Scientist: One leucine on the target is touched by all three helices of the starting binder, a 71-residue minibinder. The target is an MmcQ/YjbR family DNA-binding protein from Fructilactobacillus lindneri.

Target sequence: MITKKEVLDYVNDAYDTKPAYIFKKFPDYCVLKHTSNGKWYGIIMNVPEVKLGINGTAENYVIDLKVQKELVGLLQSKKGIFPAYHMNKEHWISVDLDIYENFKELKGLIDESYDLTS

Starting binder: QTLTDSELFELLRGQAHQVRKSDRPLQKAILVRMHAVQSRANGEPFDPDFAARTLKAYDESLAEDAAEANQ

Backbone model:
Amino acid sequence: MITKKEVLDYVNDAYDTKPAYIFKKFPDYCVLKHTSNGKWYGIIMNVPEVKLGINGTAENYVIDLKVQKELVGLLQSKKGIFPAYHMNKEHWISVDLDIYENFKELKGLIDESYDLTS
Amino acid sequence: QTLTDSELFELLRGQAHQVRKSDRPLQKAILVRMHAVQSRANGEPFDPDFAARTLKAYDESLAEDAAEANQ
């Protein structure tokens, strides 16, 4: 289990990113943007498990990340990685923070999203 | 010497990212290997339909690069 706080601490330390809370209906949703150009490289959301295709009634934290189109299918074969909720499914994935166990691997995915959106 | 399948997948993913603009044929070879590693990690037999979808996505990514370069 990876926490929203751990992700926010990492992106603050690595990229000086401050979370942007721009969704009135979803006050806990936050966007991770480049300070230089405002492009989005991540979105942290709490999402009902049914919307991820998981059997359950709880809400999980997910982070949407941009990935190379050619990797979308391969990444979704990993436990805790799903088709993007909300964002374009051809270039984005959802990583379920309650399921995904390896924070070092998640940092790698965040770094790649940052690079792809530069 | 003995990377787990998960560690090997992540190593290959990093390499595919590094060469994505400079050596697309190498990137493609790495993607094929990543597919095999992930199938083994999941305990699943080789799935040719999944492999074909991966290669189709690669071809579409190449097409997107070409369209961007022509703007």

What surrounds that leucine?

Colleague: It is the target's Leu74, in a greasy patch with Leu71 and Leu75, bordered by charged residues such as Lys69, Glu70, Lys78 and Glu105. Every structure and outcome here is computed, and none is measured in an assay. Each variant is compared with the baseline, the best design so far.

Scientist: The binder's Glu60, on helix 3, lies against the target's Lys69 and forms a salt bridge with it. Is E60I predicted to be good or bad for binding?

Colleague: Very bad. The variant has no reliable docked position. Isoleucine could touch the lysine's carbon chain but cannot pair with its charge, which probably matters.

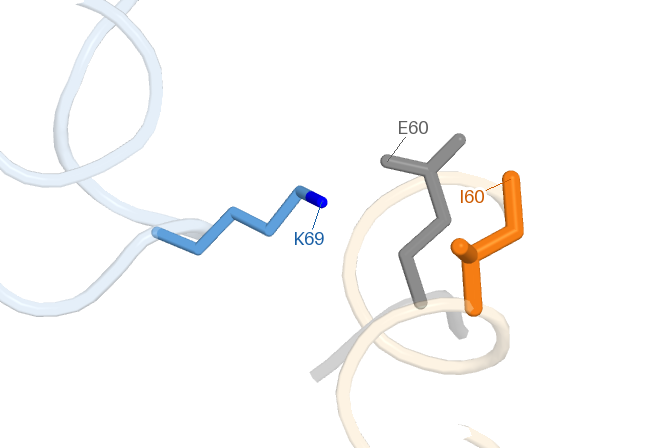
E60I near the target's Lys69, with the old side chain gray, the new one orange and target residues blue. The close-ups each come from a single predicted structure, whose polar contacts are dashed; the text counts only contacts that most of the models share.

Scientist: On helix 1, the binder's Glu10 pairs with the target's Lys78 and rests against Glu105, despite their like charges. Does predicted binding go down with E10L?

Colleague: Yes, sharply, and the placement becomes uncertain. Leucine removes the repulsion but also the salt bridge, and may be too greasy for this charged edge.

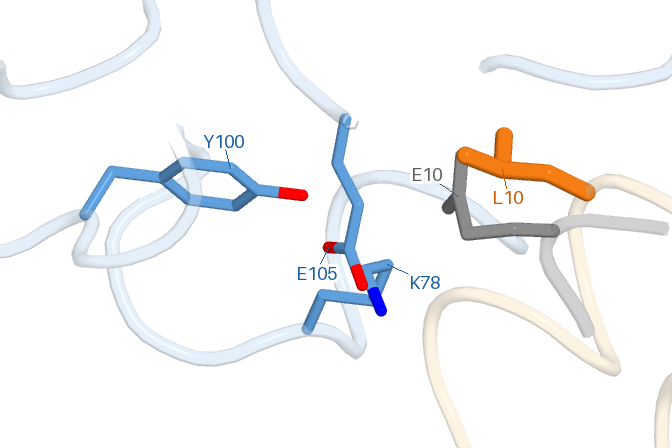
E10L with the target's Lys78, Tyr100 and Glu105.

Scientist: The binder's Asn42, on helix 2, only grazes the target's Ser77. How does N42F rate in the predictions: helps, hurts or neutral?

Colleague: It hurts badly, leaving no trustworthy complex. So faint a contact explains little, though a large ring may not fit this polar rim.

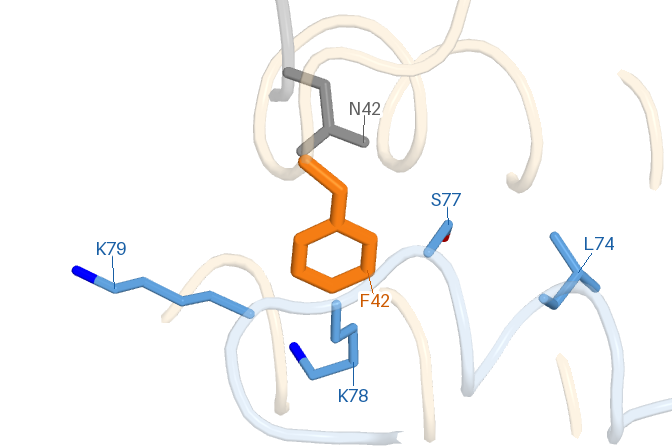
N42F with the target's Leu74, Ser77, Lys78 and Lys79.

Scientist: The binder's Phe50, on helix 3, covers the target's Gly73, Leu74 and Ser77. Is F50E expected to be good or bad?

Colleague: Very bad, with no dependable docking. Glycine's lack of a side chain leaves a flat surface that suits a ring. Glutamate likely loses that fit and puts a charge against leucine.

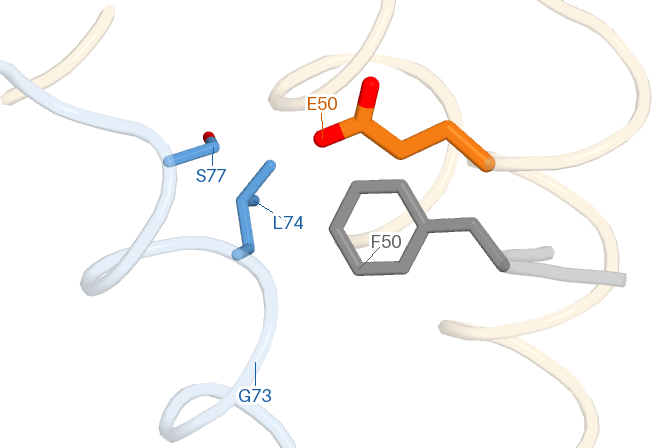
F50E with the target's Gly73, Leu74 and Ser77.

Scientist: E60W puts tryptophan where the binder's glutamate pairs with the target's Lys69. Does modelled binding fall?

Colleague: Yes, steeply, and the binder finds no clear position. Aromatic rings can interact well with lysine, but here that apparently cannot replace the salt bridge.

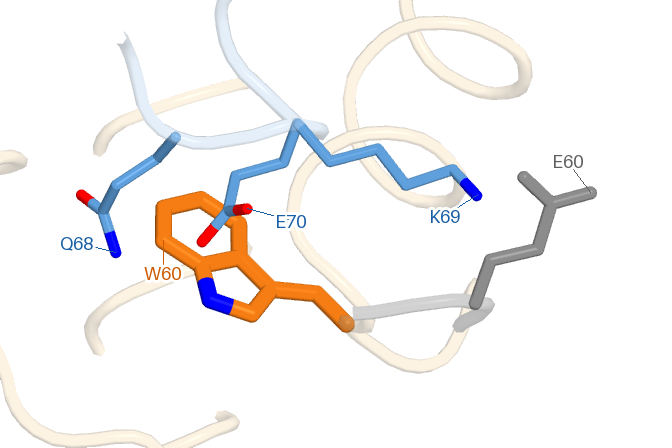
E60W with the target's Gln68, Lys69 and Glu70.

Scientist: Take S6N, Q38W, A57H and E60F together. The binder's Ser6 hydrogen-bonds to the target's Glu105, Gln38 brushes Ser77 and Lys78, and Ala57 and Glu60 both meet Lys69. How do they rate?

Colleague: They hurt predicted binding, though less severely. The new Trp38 lies on the target's Leu74 and Lys78 and hydrogen-bonds to Ser77. But Asn6 hardly reaches Glu105, His57 and Phe60 make no lasting contact, and the binder's Gln27 loses its hydrogen bonds to the target's Gln68 and Glu70. The polar losses may outweigh the added packing, but no single change can be blamed.

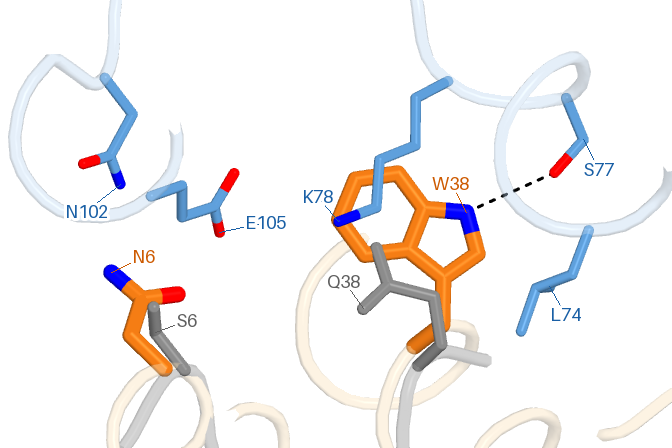
Q38W and S6N with the target's Leu74, Ser77, Lys78, Asn102 and Glu105.

Scientist: What about S6H, H35F, F50P and A57P? The binder's Ser6 bonds to the target's Glu105, His35 and Phe50 touch Leu74, and Ala57 touches Lys69. Good or bad?

Colleague: Very bad in the prediction, which gives no credible arrangement. Proline lacks the backbone hydrogen that helices rely on, so two in helix 3 are plausible culprits, though the changes are not separated.

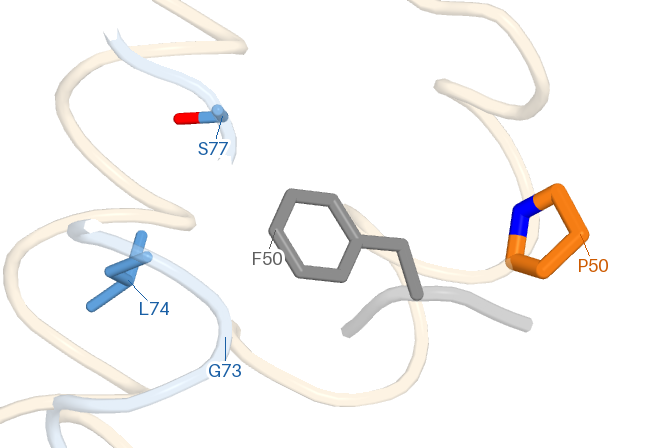
F50P with the target's Gly73, Leu74 and Ser77.

Scientist: The binder's His17, on helix 1, rests on the target's Glu112 and Leu116 and hydrogen-bonds to Asp115. Is binding expected to drop with H17G?

Colleague: Yes, by a lot, and the docking is unreliable. Glycine offers no side chain for those contacts and can loosen a helix. Either could matter in this baseline.

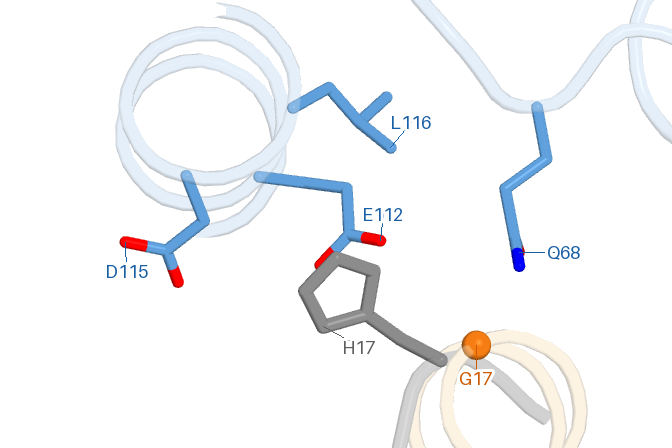
H17G with the target's Gln68, Glu112, Asp115 and Leu116.

Scientist: The binder's Glu64, on helix 3, pairs with the target's Lys69 and hydrogen-bonds to His91. Does E64D help, hurt or do nothing?

Colleague: It hurts predicted binding greatly. Aspartate keeps the salt bridge but loses the bond to His91, and the binder's Glu60 stops packing against Lys69. Being one carbon shorter, it probably cannot reach both partners.

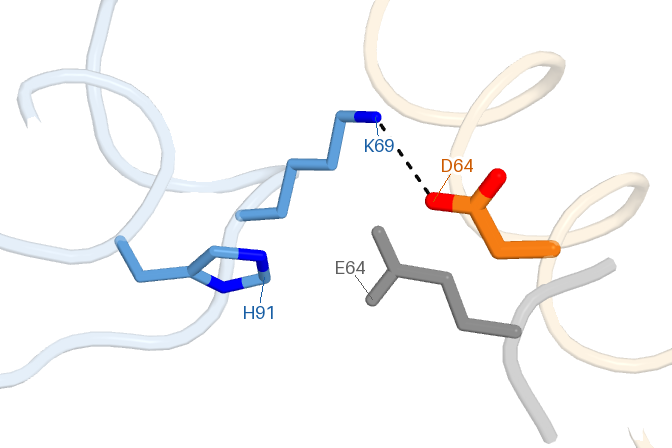
E64D with the target's Lys69 and His91.

Scientist: N42Q lengthens the binder's asparagine that grazes the target's Ser77. Is the forecast good or bad?

Colleague: Very bad, without a convincing complex. The contacts do not explain it, but both replacements here are larger than asparagine, so space may be tight.

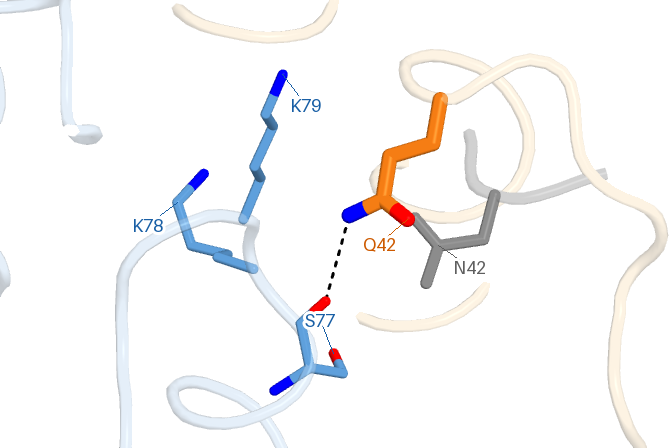
N42Q with the target's Ser77, Lys78 and Lys79.

Scientist: The binder's Leu62, on helix 3, has no regular contact with the target. Does L62I lower predicted binding?

Colleague: No, it raises it, and this variant becomes the baseline. Ile62 also stays off the target, while the binder's Gln27 now packs against the target's Glu70. The effect is presumably indirect, perhaps through how the helices settle together.

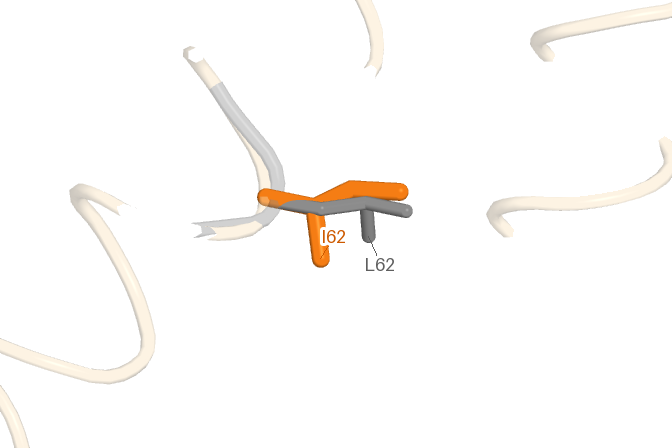
L62I, with no target residue near enough to draw.

Scientist: Consider R20A, R24Q, Y58D and E60K. The binder's Arg20 lies on the target's Gln68, Arg24 pairs with Glu70, Tyr58 skims Glu70, and Glu60 pairs with Lys69. What is the computed rating?

Colleague: They hurt heavily, and no placement is dependable. Two salt bridges become impossible, and like charges would face the target's Lys69 and Glu70. Mismatched charge is a likely cause, shared in unknown proportions.

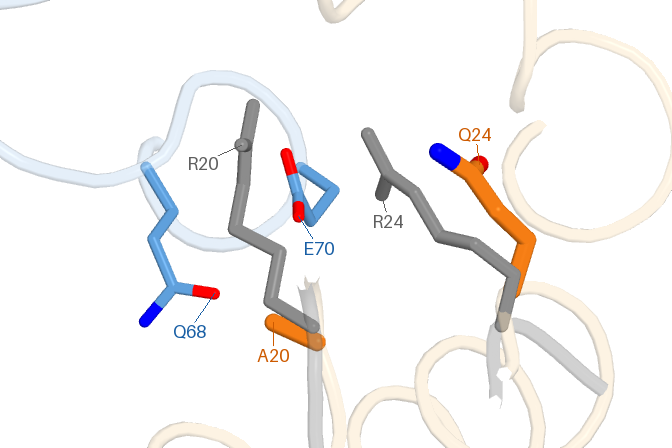
R20A and R24Q with the target's Gln68 and Glu70.

Scientist: The binder's Ser61, on helix 3, hydrogen-bonds to the target's Glu70. Good or bad for predicted binding: S61G?

Colleague: Very bad. Gly61 makes no stable contact, and the binder's Arg24 and Gln27 also let go of Glu70. Packing grows around the target's Leu71 and Leu74, but apparently too little to compensate. In this baseline, the serine may steady its neighbors.

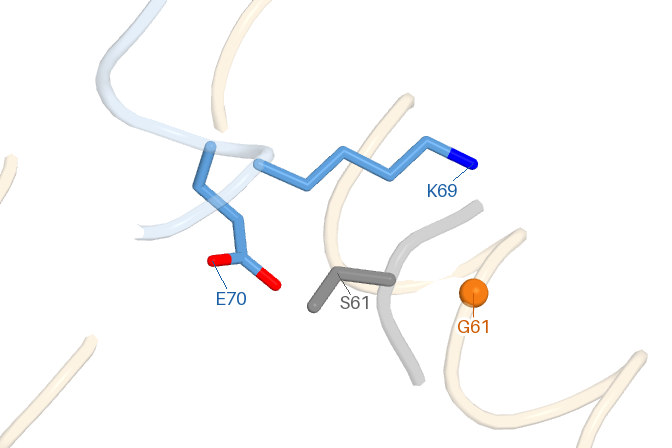
S61G with the target's Lys69 and Glu70.

Scientist: With Ile62 in place, the binder's His17 still rests on the target's Glu112 and Leu116. Does H17G reduce modelled binding now?

Colleague: Yes, greatly again, with uncertain docking. The histidine shows no hydrogen bond in this baseline, so lost packing or a looser helix seems the likelier cause.

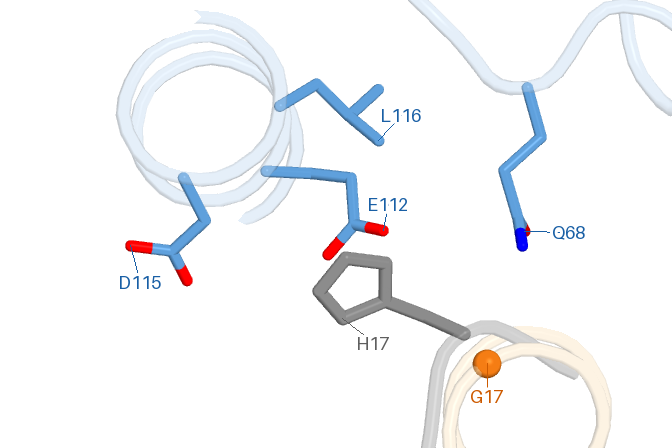
H17G in the Ile62 baseline, with the target's Gln68, Glu112, Asp115 and Leu116.

Scientist: The binder's Leu55, on helix 3, makes no consistent target contact. Would you rate L55V helpful, harmful or neutral?

Colleague: Helpful in the prediction, so it joins Ile62 in the baseline. Val55 stays off the target too, but the interface shifts. The binder's Arg13 packs on the target's Leu71, Arg20 hydrogen-bonds to Gln68, and Gln38 to Lys78. Meanwhile His17 loses its packing on Glu112, Arg24 its bridge to Glu70, and Gln27 its bond to Gln68. A smaller side chain may let the helices reseat.

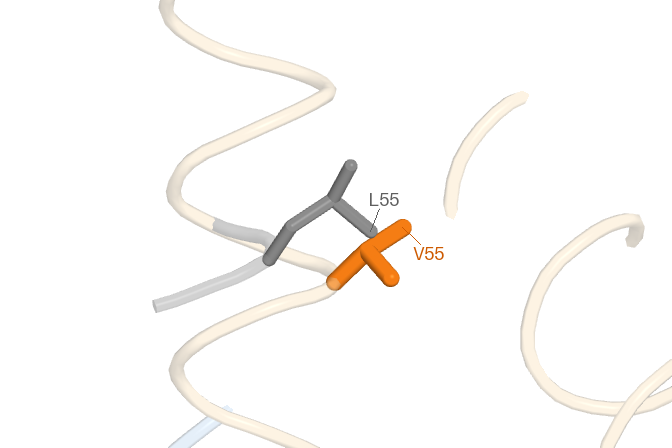
L55V, with no target residue near enough to draw.

Scientist: Take E10D, Q38G, F50N and S61Y. The binder's Glu10 lies against the target's Glu105, Gln38 meets Ser77 and Lys78, Phe50 covers Gly73 and Leu74, and Ser61 bonds to Glu70. Good or bad?

Colleague: Predicted to be very bad, with no secure fit. Losing the Phe50 ring is a reasonable suspect given F50E, but all three helices change at once.

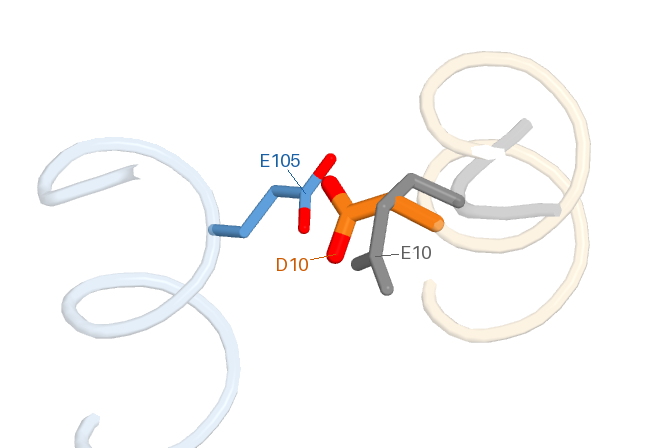
E10D with the target's Glu105.

Scientist: What of R20L, Q27F, M34W and E60D? The binder's Arg20 engages the target's Gln68 and Glu70, Gln27 brushes Glu70, Met34 lies on Leu74, and Glu60 pairs with Lys69. Does expected binding decline?

Colleague: Yes, steeply, and the complex is poorly defined. Leucine cannot make arginine's polar bonds, the rings may crowd the interface, and aspartate has less reach. Any of these could contribute.

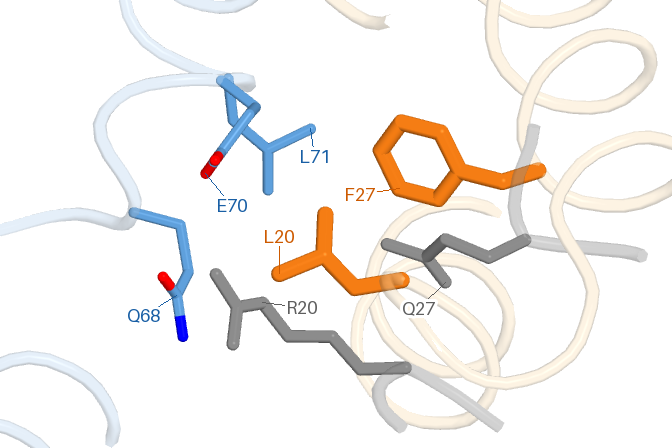
R20L and Q27F with the target's Gln68, Glu70 and Leu71.

Scientist: Now H17G, Q27A, S61G and E68K. The binder's His17 just skims the target's Glu112, Gln27 skims Glu70, Ser61 bonds to Glu70, and the binder's Glu68 has no steady partner. Helps, hurts or neutral?

Colleague: The set helps predicted binding, and all four enter the baseline. Gly17 and Ala27 make no lasting contact, Gly61 grazes the target's Lys69, and the new Lys68 sits near the target's Lys66, a like charge. The binder's Leu31 gains packing on Leu74. These contacts do not really explain the gain, and no change earns the credit alone. H17G and S61G each hurt by themselves in earlier baselines, so context seems to matter. His17, for one, has little contact left to lose once Val55 is present.

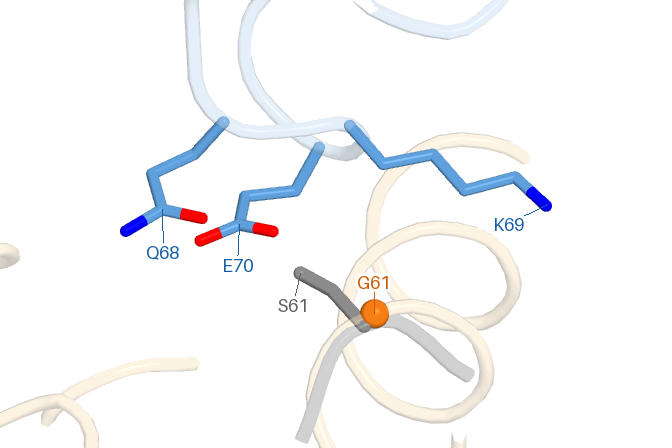
S61G with the target's Gln68, Lys69 and Glu70.

Scientist: The binder's Ala57, on helix 3, sits against the target's Lys69 and Glu70. Is A57P computed to be good or bad?

Colleague: Very bad, with no believable docking. Proline probably distorts the helix that carries the binder's Glu60 and Glu64 to the target's Lys69.

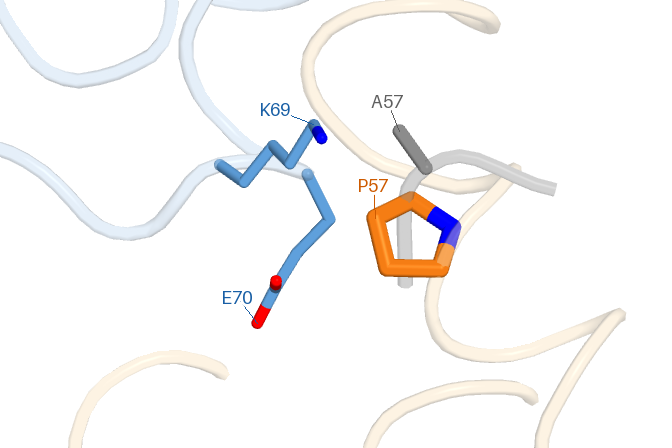
A57P with the target's Lys69 and Glu70.

Scientist: Which design comes out best overall?

Colleague: The one carrying L62I, L55V, H17G, Q27A, S61G and E68K. It is predicted to bind far better than the start, with a confidently modelled interface.

Final sequence: QTLTDSELFELLRGQAGQVRKSDRPLAKAILVRMHAVQSRANGEPFDPDFAARTVKAYDEGIAEDAAKANQ

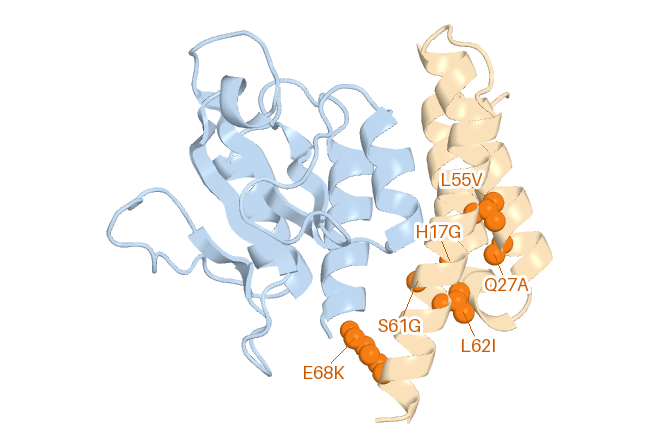
The final complex, with the target pale blue, the binder pale orange and side chains that differ from the start as orange spheres.

Scientist: So what does this target want from a binder?

Colleague: The predictions favor a nonpolar cover for the target's Leu74, supplied by the binder's Phe9, Leu31, Met34, Phe50 and Thr54, with the Phe50 ring also over Gly73. They favor long acidic side chains at binder positions 60 and 64 facing the target's Lys69, with Glu64 also reaching His91.

Around these, the binder's Arg20 engages the target's Gln68 and Glu70, Arg13 packs on Leu71 and Leu109, Ser6 and Glu10 meet Glu105, and Gln38 and Asn42 meet Ser77. Several of these are never changed alone, so their importance is less certain. Modest nonpolar swaps at binder positions 55 and 62, off the interface, are also favored.

The predictions disfavor proline in helix 3, charge at position 50, larger side chains at 42, leucine at 10, and removing or shortening the glutamates facing the target's Lys69. They favor glycine at 17 and 61 only in combination with the other changes.